# Fitting a minibinder to a DUF2846 protein

How can a small protein cover a site that mixes oily side chains with charges of both signs? Nonpolar groups favor burial, while charged groups need water or a partner. A DUF2846 domain-containing protein from Cytophagales poses this problem across its strands, loops and helical surface.

The target sequence, possibly one domain of the protein: MKNKPIRKLFLIVIIFSLFSCERRKSLYIYISNESYDQKEVPINVFIDDSLYIEDTIHFSIVSNNFDSYVFKIDNGDHEVKVVTDNLIEIKEIDFPKENYLTILYRYKLLGQEGREFYKNLYGKDHGYDTVLNPKQILIGIEENQDHVMY

The starting 64-residue minibinder: MIKGFMFKLEDDEYNVRVSYKGKYFKASLRKKGDKYEILDLIPEKETAEQYKLAYEVLKELGLI

Predicted structure:
């Protein structure tokens, strides 16, 4: 089993396989300020303690308005830390399997109409104070999922 | 025509973004079986009309 034409074909297949493997996946990070009651939020994103994103994210009611970022990082486990003024959220990802991150900042106070809506939806006695959502960072982690960012 | 997108977050929470007849709203939902429970509804304006519109659009989409 020492055919030189077979060895050349094997090398060609390896080269094509390496080209396929060398099509490095990118890490996609999408950030949205969902805070109706805080129109601007400073957000920093660290990957393995290195700063990758430093930005101020503006609230928009337009449904497709994400700030989007694309990075090349090494394969393997990474720590992603998201920091605002008062909040820190830390997630681990297994890259490139988990290569899409969605980061949302959420803070919502209820006015009278909002309180009435939730009272009608869930009944009168279910904690309808002025804070619907305290300040929080929400992180979604996905693999190879198509989602449309406009 | 209703246009919208849904993204999964942790703990079976989903972020939904919708436009309908020039109005926009966002929602956070939690999956409960084949339907969703509303966690947060963010209409463009905090009016009874827009809360109702957002709710009815989620029903039309089959989410609630």
């Amino acid at each position: 089993m020492k055919n030189k034409p077979i060895r050349k074909l094997f090398l060609i297949v390896i080269i094509f396989s390496l080209f396929s493997c060398e099509r490095r996946k990118s890490l996609y990070i999408y950030i949205s300020n969902e805070s109706y009651d805080q129109k601007e939020v400073p957000i920093n994103v660290f990957i393995d303690d290195s700063l990758y994103i430093e930005d101020t994210i503006h609230f928009s009611i337009v449904s497709n308005n994400f700030d989007s970022y694309v990075f090349k990082i090494d394969n393997g486990d990474h720590e992603v830390k998201v920091v605002t003024d008062n909040l820190i959220e830390i997630k681990e990802i297994d890259f490139p399997k988990e290569n899409y991150l969605t980061i949302l900042y959420r803070y919502k106070l209820l006015g009278q109409e909002g309180r009435e809506f939730y009272k009608n939806l869930y009944g009168k006695d279910h904690g309808y104070d002025t804070v619907l959502n305290p300040k929080q960072i929400l992180i979604g982690i996905e693999e190879n999922q198509d989602h449309v960012m406009y | 025509m209703i246009k919208g997108f849904m993204f999964k977050l942790e703990d079976d929470e989903y972020n939904v973004r919708v436009s309908y007849k020039g109005k926009y709203f966002k929602a956070s939902l939690r999956k409960k079986g084949d339907k969703y429970e509303i966690l947060d509804l963010i209409p463009e304006k905090e009016t009874a009309e827009q809360y109702k519109l957002a709710y009815e659009v989620l029903k039309e989409l089959g989410l609630i």

All structures and binding changes here come from a prediction model's assessment of each interface, not from measurement. Each mutant is made from, and compared with, the best design so far, called the template. Changes are always in the binder, and target residues are identified as such.

## 1. What does p.Phe5Tyr do in the first strand?

Predicted affinity is essentially unchanged. Phe5 rests against target Asn64, whereas Tyr5, with its added hydroxyl, lies against target Met149. Binder Asp40 also gains a salt bridge to target Lys108, but the starting design remains the template.

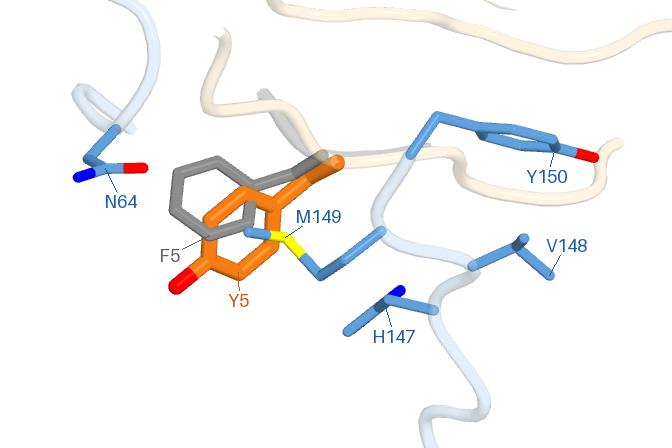
The p.Phe5Tyr site, with the old side chain in gray, the new in orange, and target residues including Asn64 and Met149 in blue. Each close-up shows one of several predicted models, with close polar atoms joined by dashes; only those that persist from model to model count as bonds in the text.

## 2. How does p.Leu41Ala + p.Thr47Val fare?

This mutant is predicted to bind more weakly. Leu41, in the fourth strand, touches target Phe117 and hydrogen-bonds through its backbone to target Tyr118; loop residue Thr47 only grazes target Glu113. The mutant cannot be placed reliably on the target. Alanine may leave too little nonpolar surface, but the two changes cannot be separated here.

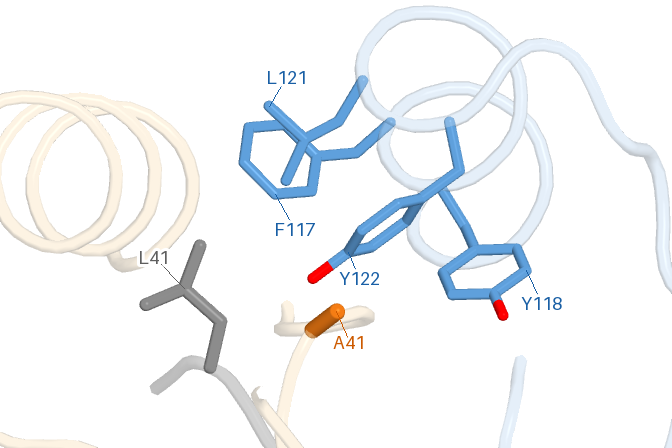
The p.Leu41Ala change beside target Phe117, Tyr118, Leu121 and Tyr122.

## 3. What follows from p.Arg17Thr + p.Tyr24Leu?

The predicted effect is neutral, and the template stays. In the second strand, Arg17 forms a salt bridge with target Glu34, hydrogen-bonds to target Ser32 and the Ser63 backbone, and touches target Phe66. Thr17 merely touches target Ser63. In the third strand, Leu24 keeps tyrosine's contact with target Ile61 but loses Val62. New nonpolar contacts from binder Phe5 and Phe7 may offset these losses.

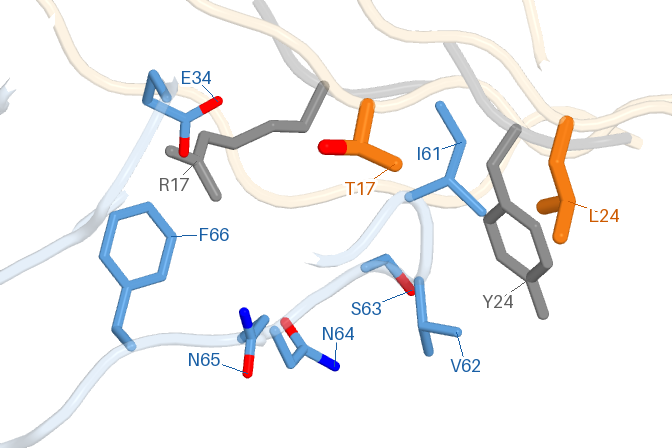
The p.Arg17Thr + p.Tyr24Leu changes near target Glu34, Ile61, Val62, Ser63 and Phe66.

## 4. What happens with p.Leu41Lys?

Predicted affinity decreases. Leucine's contacts with target Phe117 and Tyr118 give way to an uncertain binding arrangement. Because this change stands alone, it shows that position 41 matters. A flexible, charged chain probably suits this aromatic patch less well than a branched hydrocarbon.

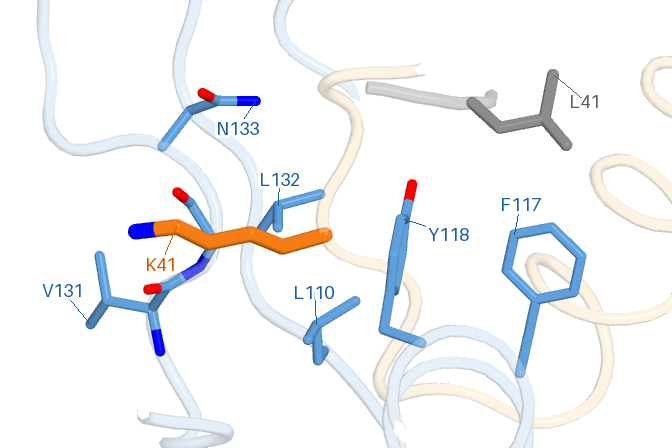
The p.Leu41Lys mutant overlaid on the earlier design's pose, near target Leu110, Phe117 and Tyr118.

## 5. What does p.Glu37Asp do in the fourth strand?

Predicted binding stays about the same, so the change is not kept. Glu37 lies against target Tyr122, while the shorter aspartate finds no consistent partner. That contact seems dispensable, although binder Phe5 and Phe7 again gain contacts that could mask a loss.

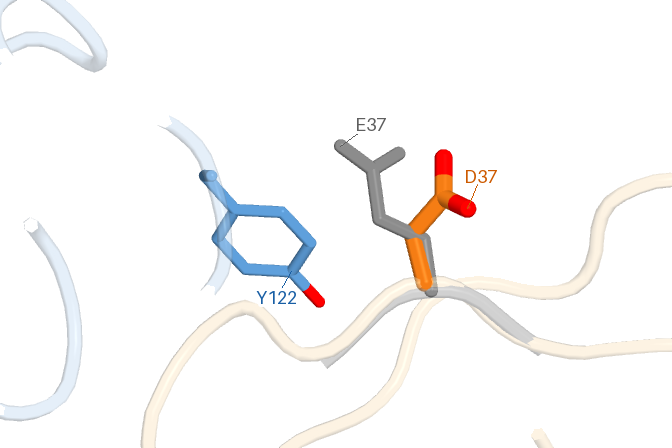
The p.Glu37Asp change beside target Tyr122.

## 6. How does the third strand respond to p.Tyr24His?

There is no clear shift in predicted affinity, and the template stays. Histidine, like tyrosine, covers target Ile61 and Val62. A smaller, more polar ring apparently provides enough surface for this loop.

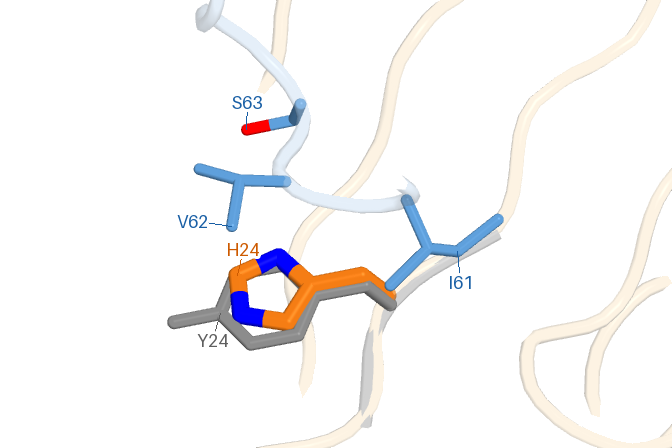
The p.Tyr24His change near target Ile61, Val62 and Ser63.

## 7. What does p.Glu44Asp do in the loop after the fourth strand?

The mutant is predicted to bind more tightly and becomes the template. Glu44 lies against target Ile61, whereas Asp44 only brushes it and target Tyr36. Elsewhere, binder Phe5 gains target Ser63 and Phe66, and Phe7 gains target Thr102. Drawing a charge back from a nonpolar surface may help, but similar phenylalanine contacts appear in neutral mutants, so the cause is uncertain.

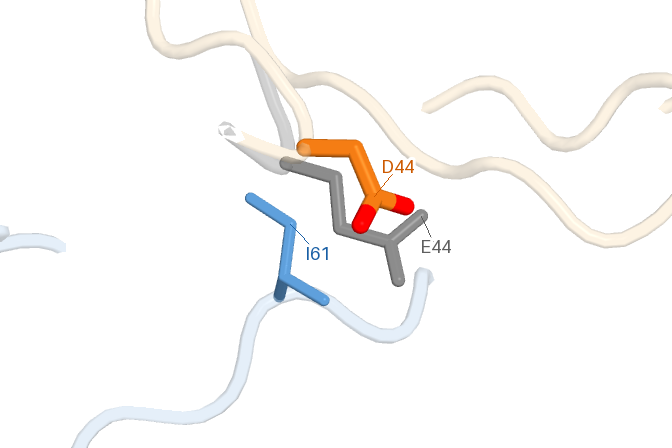
The p.Glu44Asp change beside target Ile61.

## 8. What does p.Asn15His do in the second strand?

The predicted effect is negative. Asn15 touches target Leu104; His15 keeps that contact and adds a hydrogen bond to target Glu34. Meanwhile, binder Arg17 and Lys26 lose hydrogen bonds to target Asn65, though Arg17 picks up its backbone. The new bond may come at the expense of the surrounding polar network.

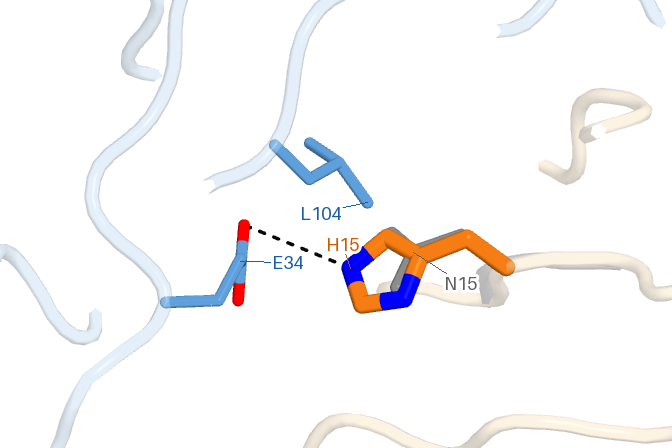
The p.Asn15His change with target Glu34 and Leu104.

## 9. How does p.Glu46Asp fare?

Predicted affinity decreases. From the binder's loop, Glu46 reaches target Tyr36 and forms a salt bridge with target Lys108. Asp46 instead meets target Gly111 and Glu113 and hydrogen-bonds to the target's Gly114 backbone. Being one carbon shorter, it plausibly trades an attractive charge for a repulsive neighbor. Binder Lys26 also loses its salt bridge to target Glu34.

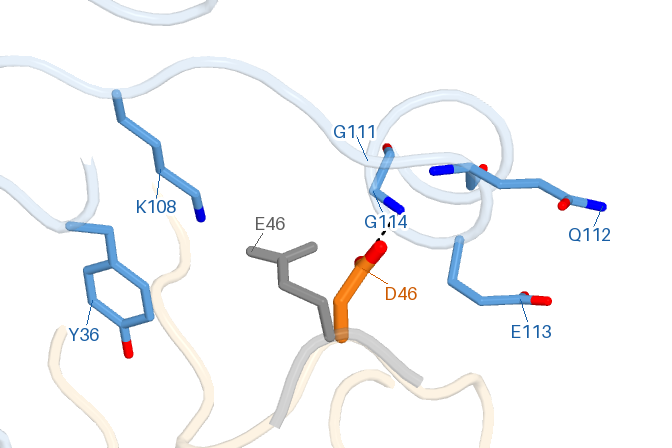
The p.Glu46Asp change among target Tyr36, Lys108, Gly111, Glu113 and Gly114.

## 10. What does p.Ala48Ile do in the helix?

Predicted affinity holds level, and the change is not kept. Ala48 hardly reaches target Glu113, whereas Ile48 hydrogen-bonds to it through the backbone and touches target Phe117, as binder Lys52 now does too. However, binder Arg17 and Lys26 lose their bonds to target Asn65, so gains and losses may cancel.

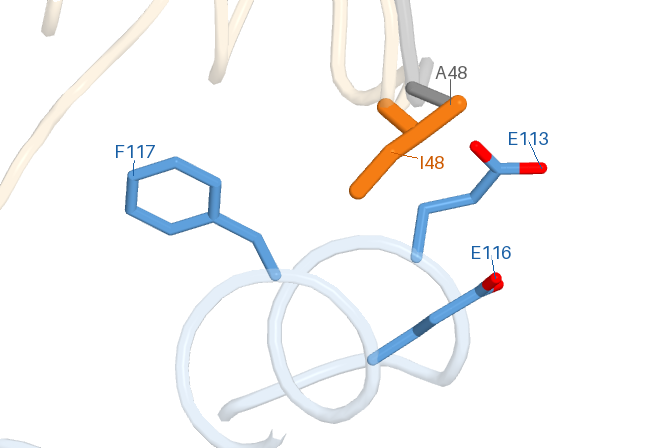
The p.Ala48Ile change near target Glu113, Glu116 and Phe117.

## 11. What follows from p.Asn15Ser?

This mutant is predicted to bind more weakly. Serine gives up asparagine's contact with target Leu104 and hydrogen-bonds to target Glu34. Binder Lys26 loses its salt bridge to that glutamate, and both it and Arg17 lose bonds to target Asn65. As with histidine, the new bond accompanies a disturbed network.

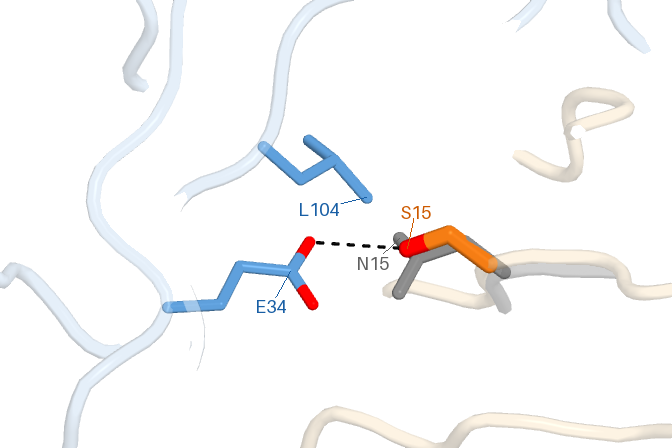
The p.Asn15Ser change with target Glu34 and Leu104.

## 12. What is the result of p.Phe5Tyr + p.Leu41Thr?

The predicted effect is negative. Tyr5 keeps target Met149 and gains His147, but leaves Ser63, Phe66 and Tyr150. Thr41 hydrogen-bonds to target Tyr118 and Lys108 but loses leucine's contact with target Phe117. Since p.Phe5Tyr alone is neutral on the earlier template, suspicion falls on the smaller, polar threonine, though its effect is not isolated.

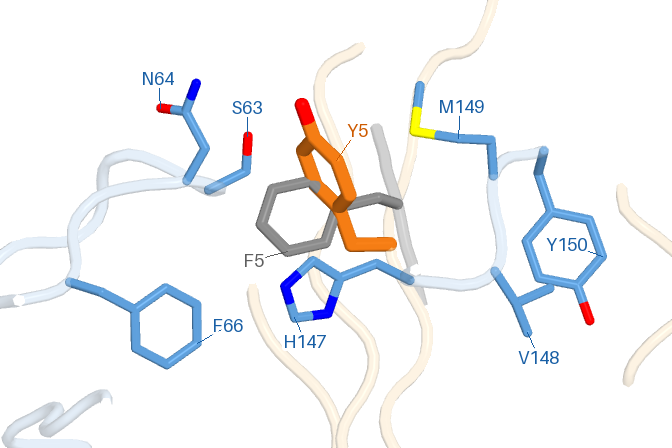
The p.Phe5Tyr change near target Ser63, Phe66, His147, Met149 and Tyr150.

## 13. How does the first strand respond to p.Leu9Trp?

Predicted affinity decreases. Leu9 sits against Leu104 and Leu138 on the target's strands, and tryptophan extends this to target Thr102, Ile139 and Gly140. However, binder Phe7 loses target Thr102 and Leu104, and Phe5 loses target Phe66. The bulky ring seems to take over space that its neighbors use better.

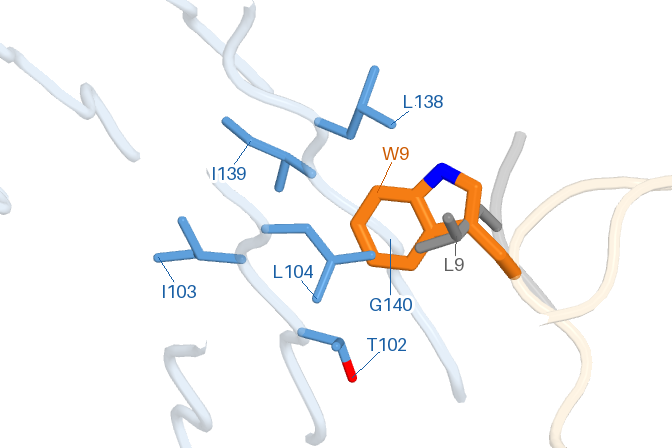
The p.Leu9Trp change against target Thr102, Leu104, Leu138, Ile139 and Gly140.

## 14. What does p.Leu39Ile do in the fourth strand?

The predicted effect is positive, and this mutant becomes the template. Leu39 has no consistent target partner, and Ile39 makes only glancing contact with target Arg106, Tyr118, Leu132 and Asn133. Nearby, binder Asp40 gains contact with target Arg106, and Ile42 with target Ile61. Isoleucine branches close to the backbone and favors strands, so it may help by positioning its neighbors.

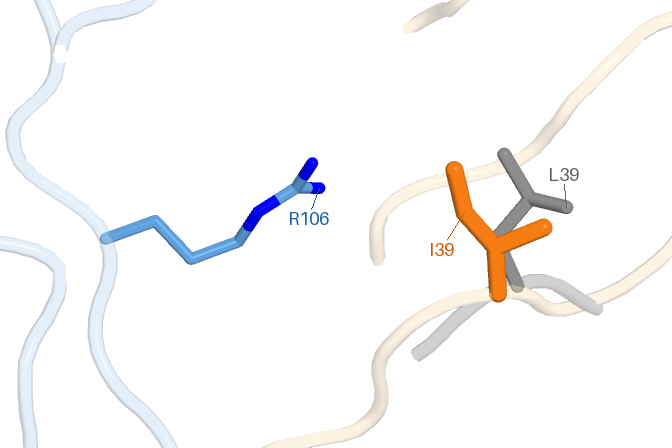
The p.Leu39Ile change near target Arg106.

## 15. What happens with p.Ile42His?

The mutant is predicted to bind more weakly. Ile42, in the fourth strand, meets the target's nonpolar Phe59 and Ile61. Histidine instead lies against target Tyr36 and Lys108, hydrogen-bonding to the latter, while binder Lys26 loses its salt bridge to target Glu34. The new polar contact apparently does not repay these losses.

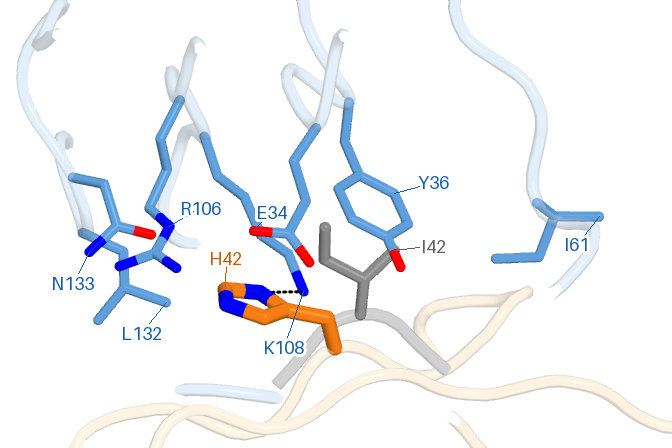
The p.Ile42His change near target Tyr36, Ile61 and Lys108.

## 16. How does p.Asn15Gln + p.Pro43Phe fare?

Predicted affinity increases, and both changes enter the template. Gln15 exchanges contact with target Leu104 for a hydrogen bond to target Glu34. In the loop, Pro43 skims target Ile61, and Phe43 skims Tyr36 and Phe59 as well. Binder Asp40 gains a salt bridge to target Arg106, and Leu41 a backbone bond to target Lys108.

Unlike histidine and serine, glutamine reaches target Glu34 while the bonds to target Asn65 survive. Replacing proline may also let the loop settle differently, so neither change can take sole credit.

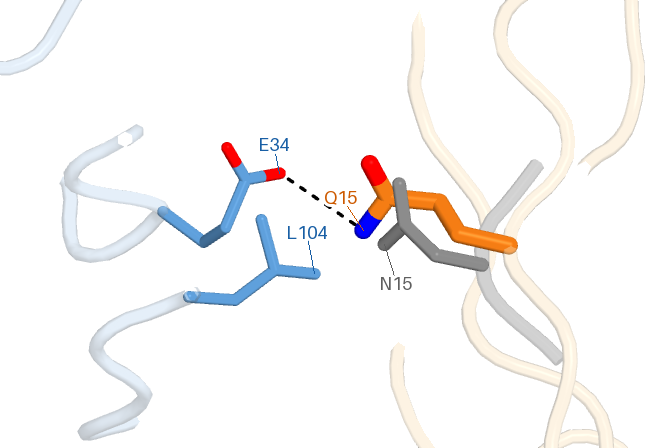
The p.Asn15Gln change with target Glu34 and Leu104.

## 17. What does the charge reversal p.Glu37Arg do?

Predicted binding is much the same, and the template stays. Arginine lies against target Tyr122 just as glutamate does. Together with the aspartate mutant, this suggests that neither charge nor length matters much here.

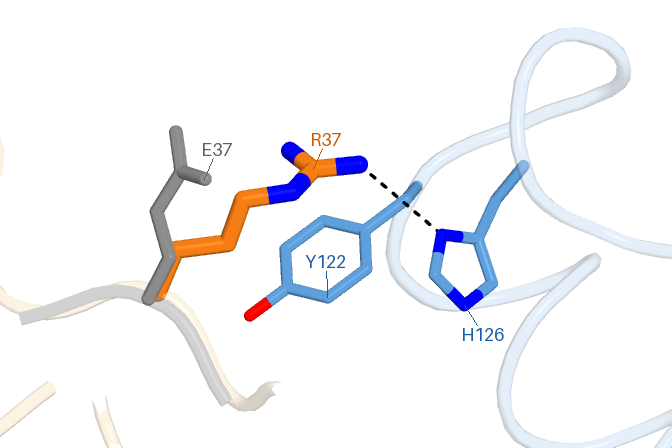
The p.Glu37Arg change near target Tyr122 and His126.

## 18. What follows from p.Glu10Gln + p.Tyr24Phe?

The predicted effect is neutral, so neither change is kept. In the first strand, Glu10 pairs with target Lys91 but also lies near the like-charged target Glu89. Glutamine removes both attraction and repulsion, keeps contact with target Leu138 and hydrogen-bonds to the target's Ile139 backbone. Phe24 still covers target Ile61 and Val62, suggesting that tyrosine's hydroxyl is unnecessary.

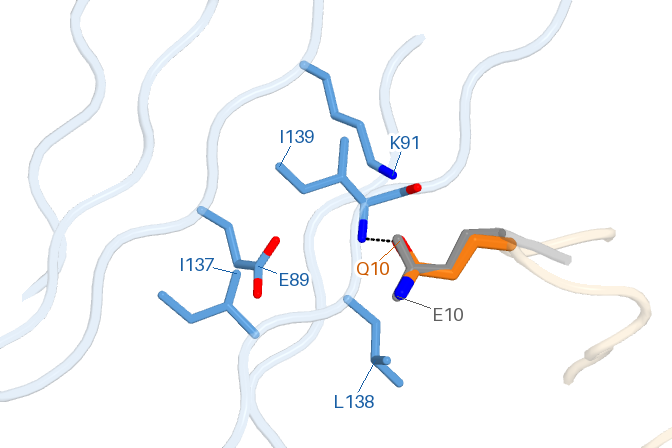
The p.Glu10Gln change near target Glu89, Lys91, Leu138 and Ile139.

## 19. What is the result of p.Arg17Lys?

Predicted affinity decreases. Lysine retains contact with target Ser63 and Phe66 but loses arginine's bonds to target Ser32, Glu34, Asn65 and the Ser63 backbone. Binder Asp40 also loses its bonds to target Arg106 and Asn133. Arginine's broad charged group can serve several partners at once, yet threonine is tolerated alongside p.Tyr24Leu on an earlier template. The cost may therefore depend on the surrounding design or on the losses at Asp40.

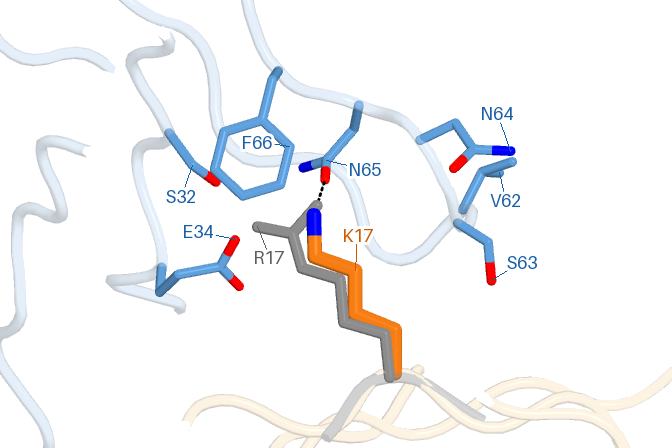
The p.Arg17Lys change among target Ser32, Glu34, Ser63, Asn65 and Phe66.

## What this target wants from a binder

The best design is mutant 16, which carries p.Asn15Gln + p.Leu39Ile + p.Pro43Phe + p.Glu44Asp and is predicted to bind far more tightly than the start.

Its sequence: MIKGFMFKLEDDEYQVRVSYKGKYFKASLRKKGDKYEIIDLIFDKETAEQYKLAYEVLKELGLI

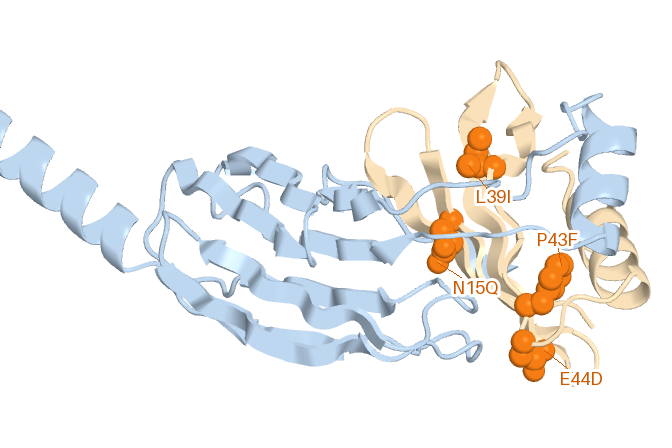
The final complex, with the target in pale blue, the binder in pale orange and side chains that differ from the start as orange spheres.

In this confidently modelled interface, binder Gly4 and Met6 pair backbone to backbone with target Tyr150 and Val148. Binder Phe5, Phe7 and Leu9 cover the surface around target Phe66, Leu104 and Leu138, while Tyr51 and Tyr55 meet the target's helical face at Phe117.

The predictions favor nonpolar side chains of moderate size: leucine at binder position 9, leucine at 41 against target Phe117, and isoleucine at 42 by target Phe59. They also favor isoleucine at 39, aspartate at 44, and glutamine at 15 together with phenylalanine at 43. Among the charged contacts, they favor Glu46 reaching target Lys108, and Arg17 over lysine in the network it shares with Lys26 around target Glu34. Binder positions 24 and 37 appear permissive.

The predictions argue against tryptophan at 9, histidine or serine at 15, a small or polar residue at 41, histidine at 42 and a shortened acid at 46. Extra contacts seem to offer little when they displace those that neighboring residues already make.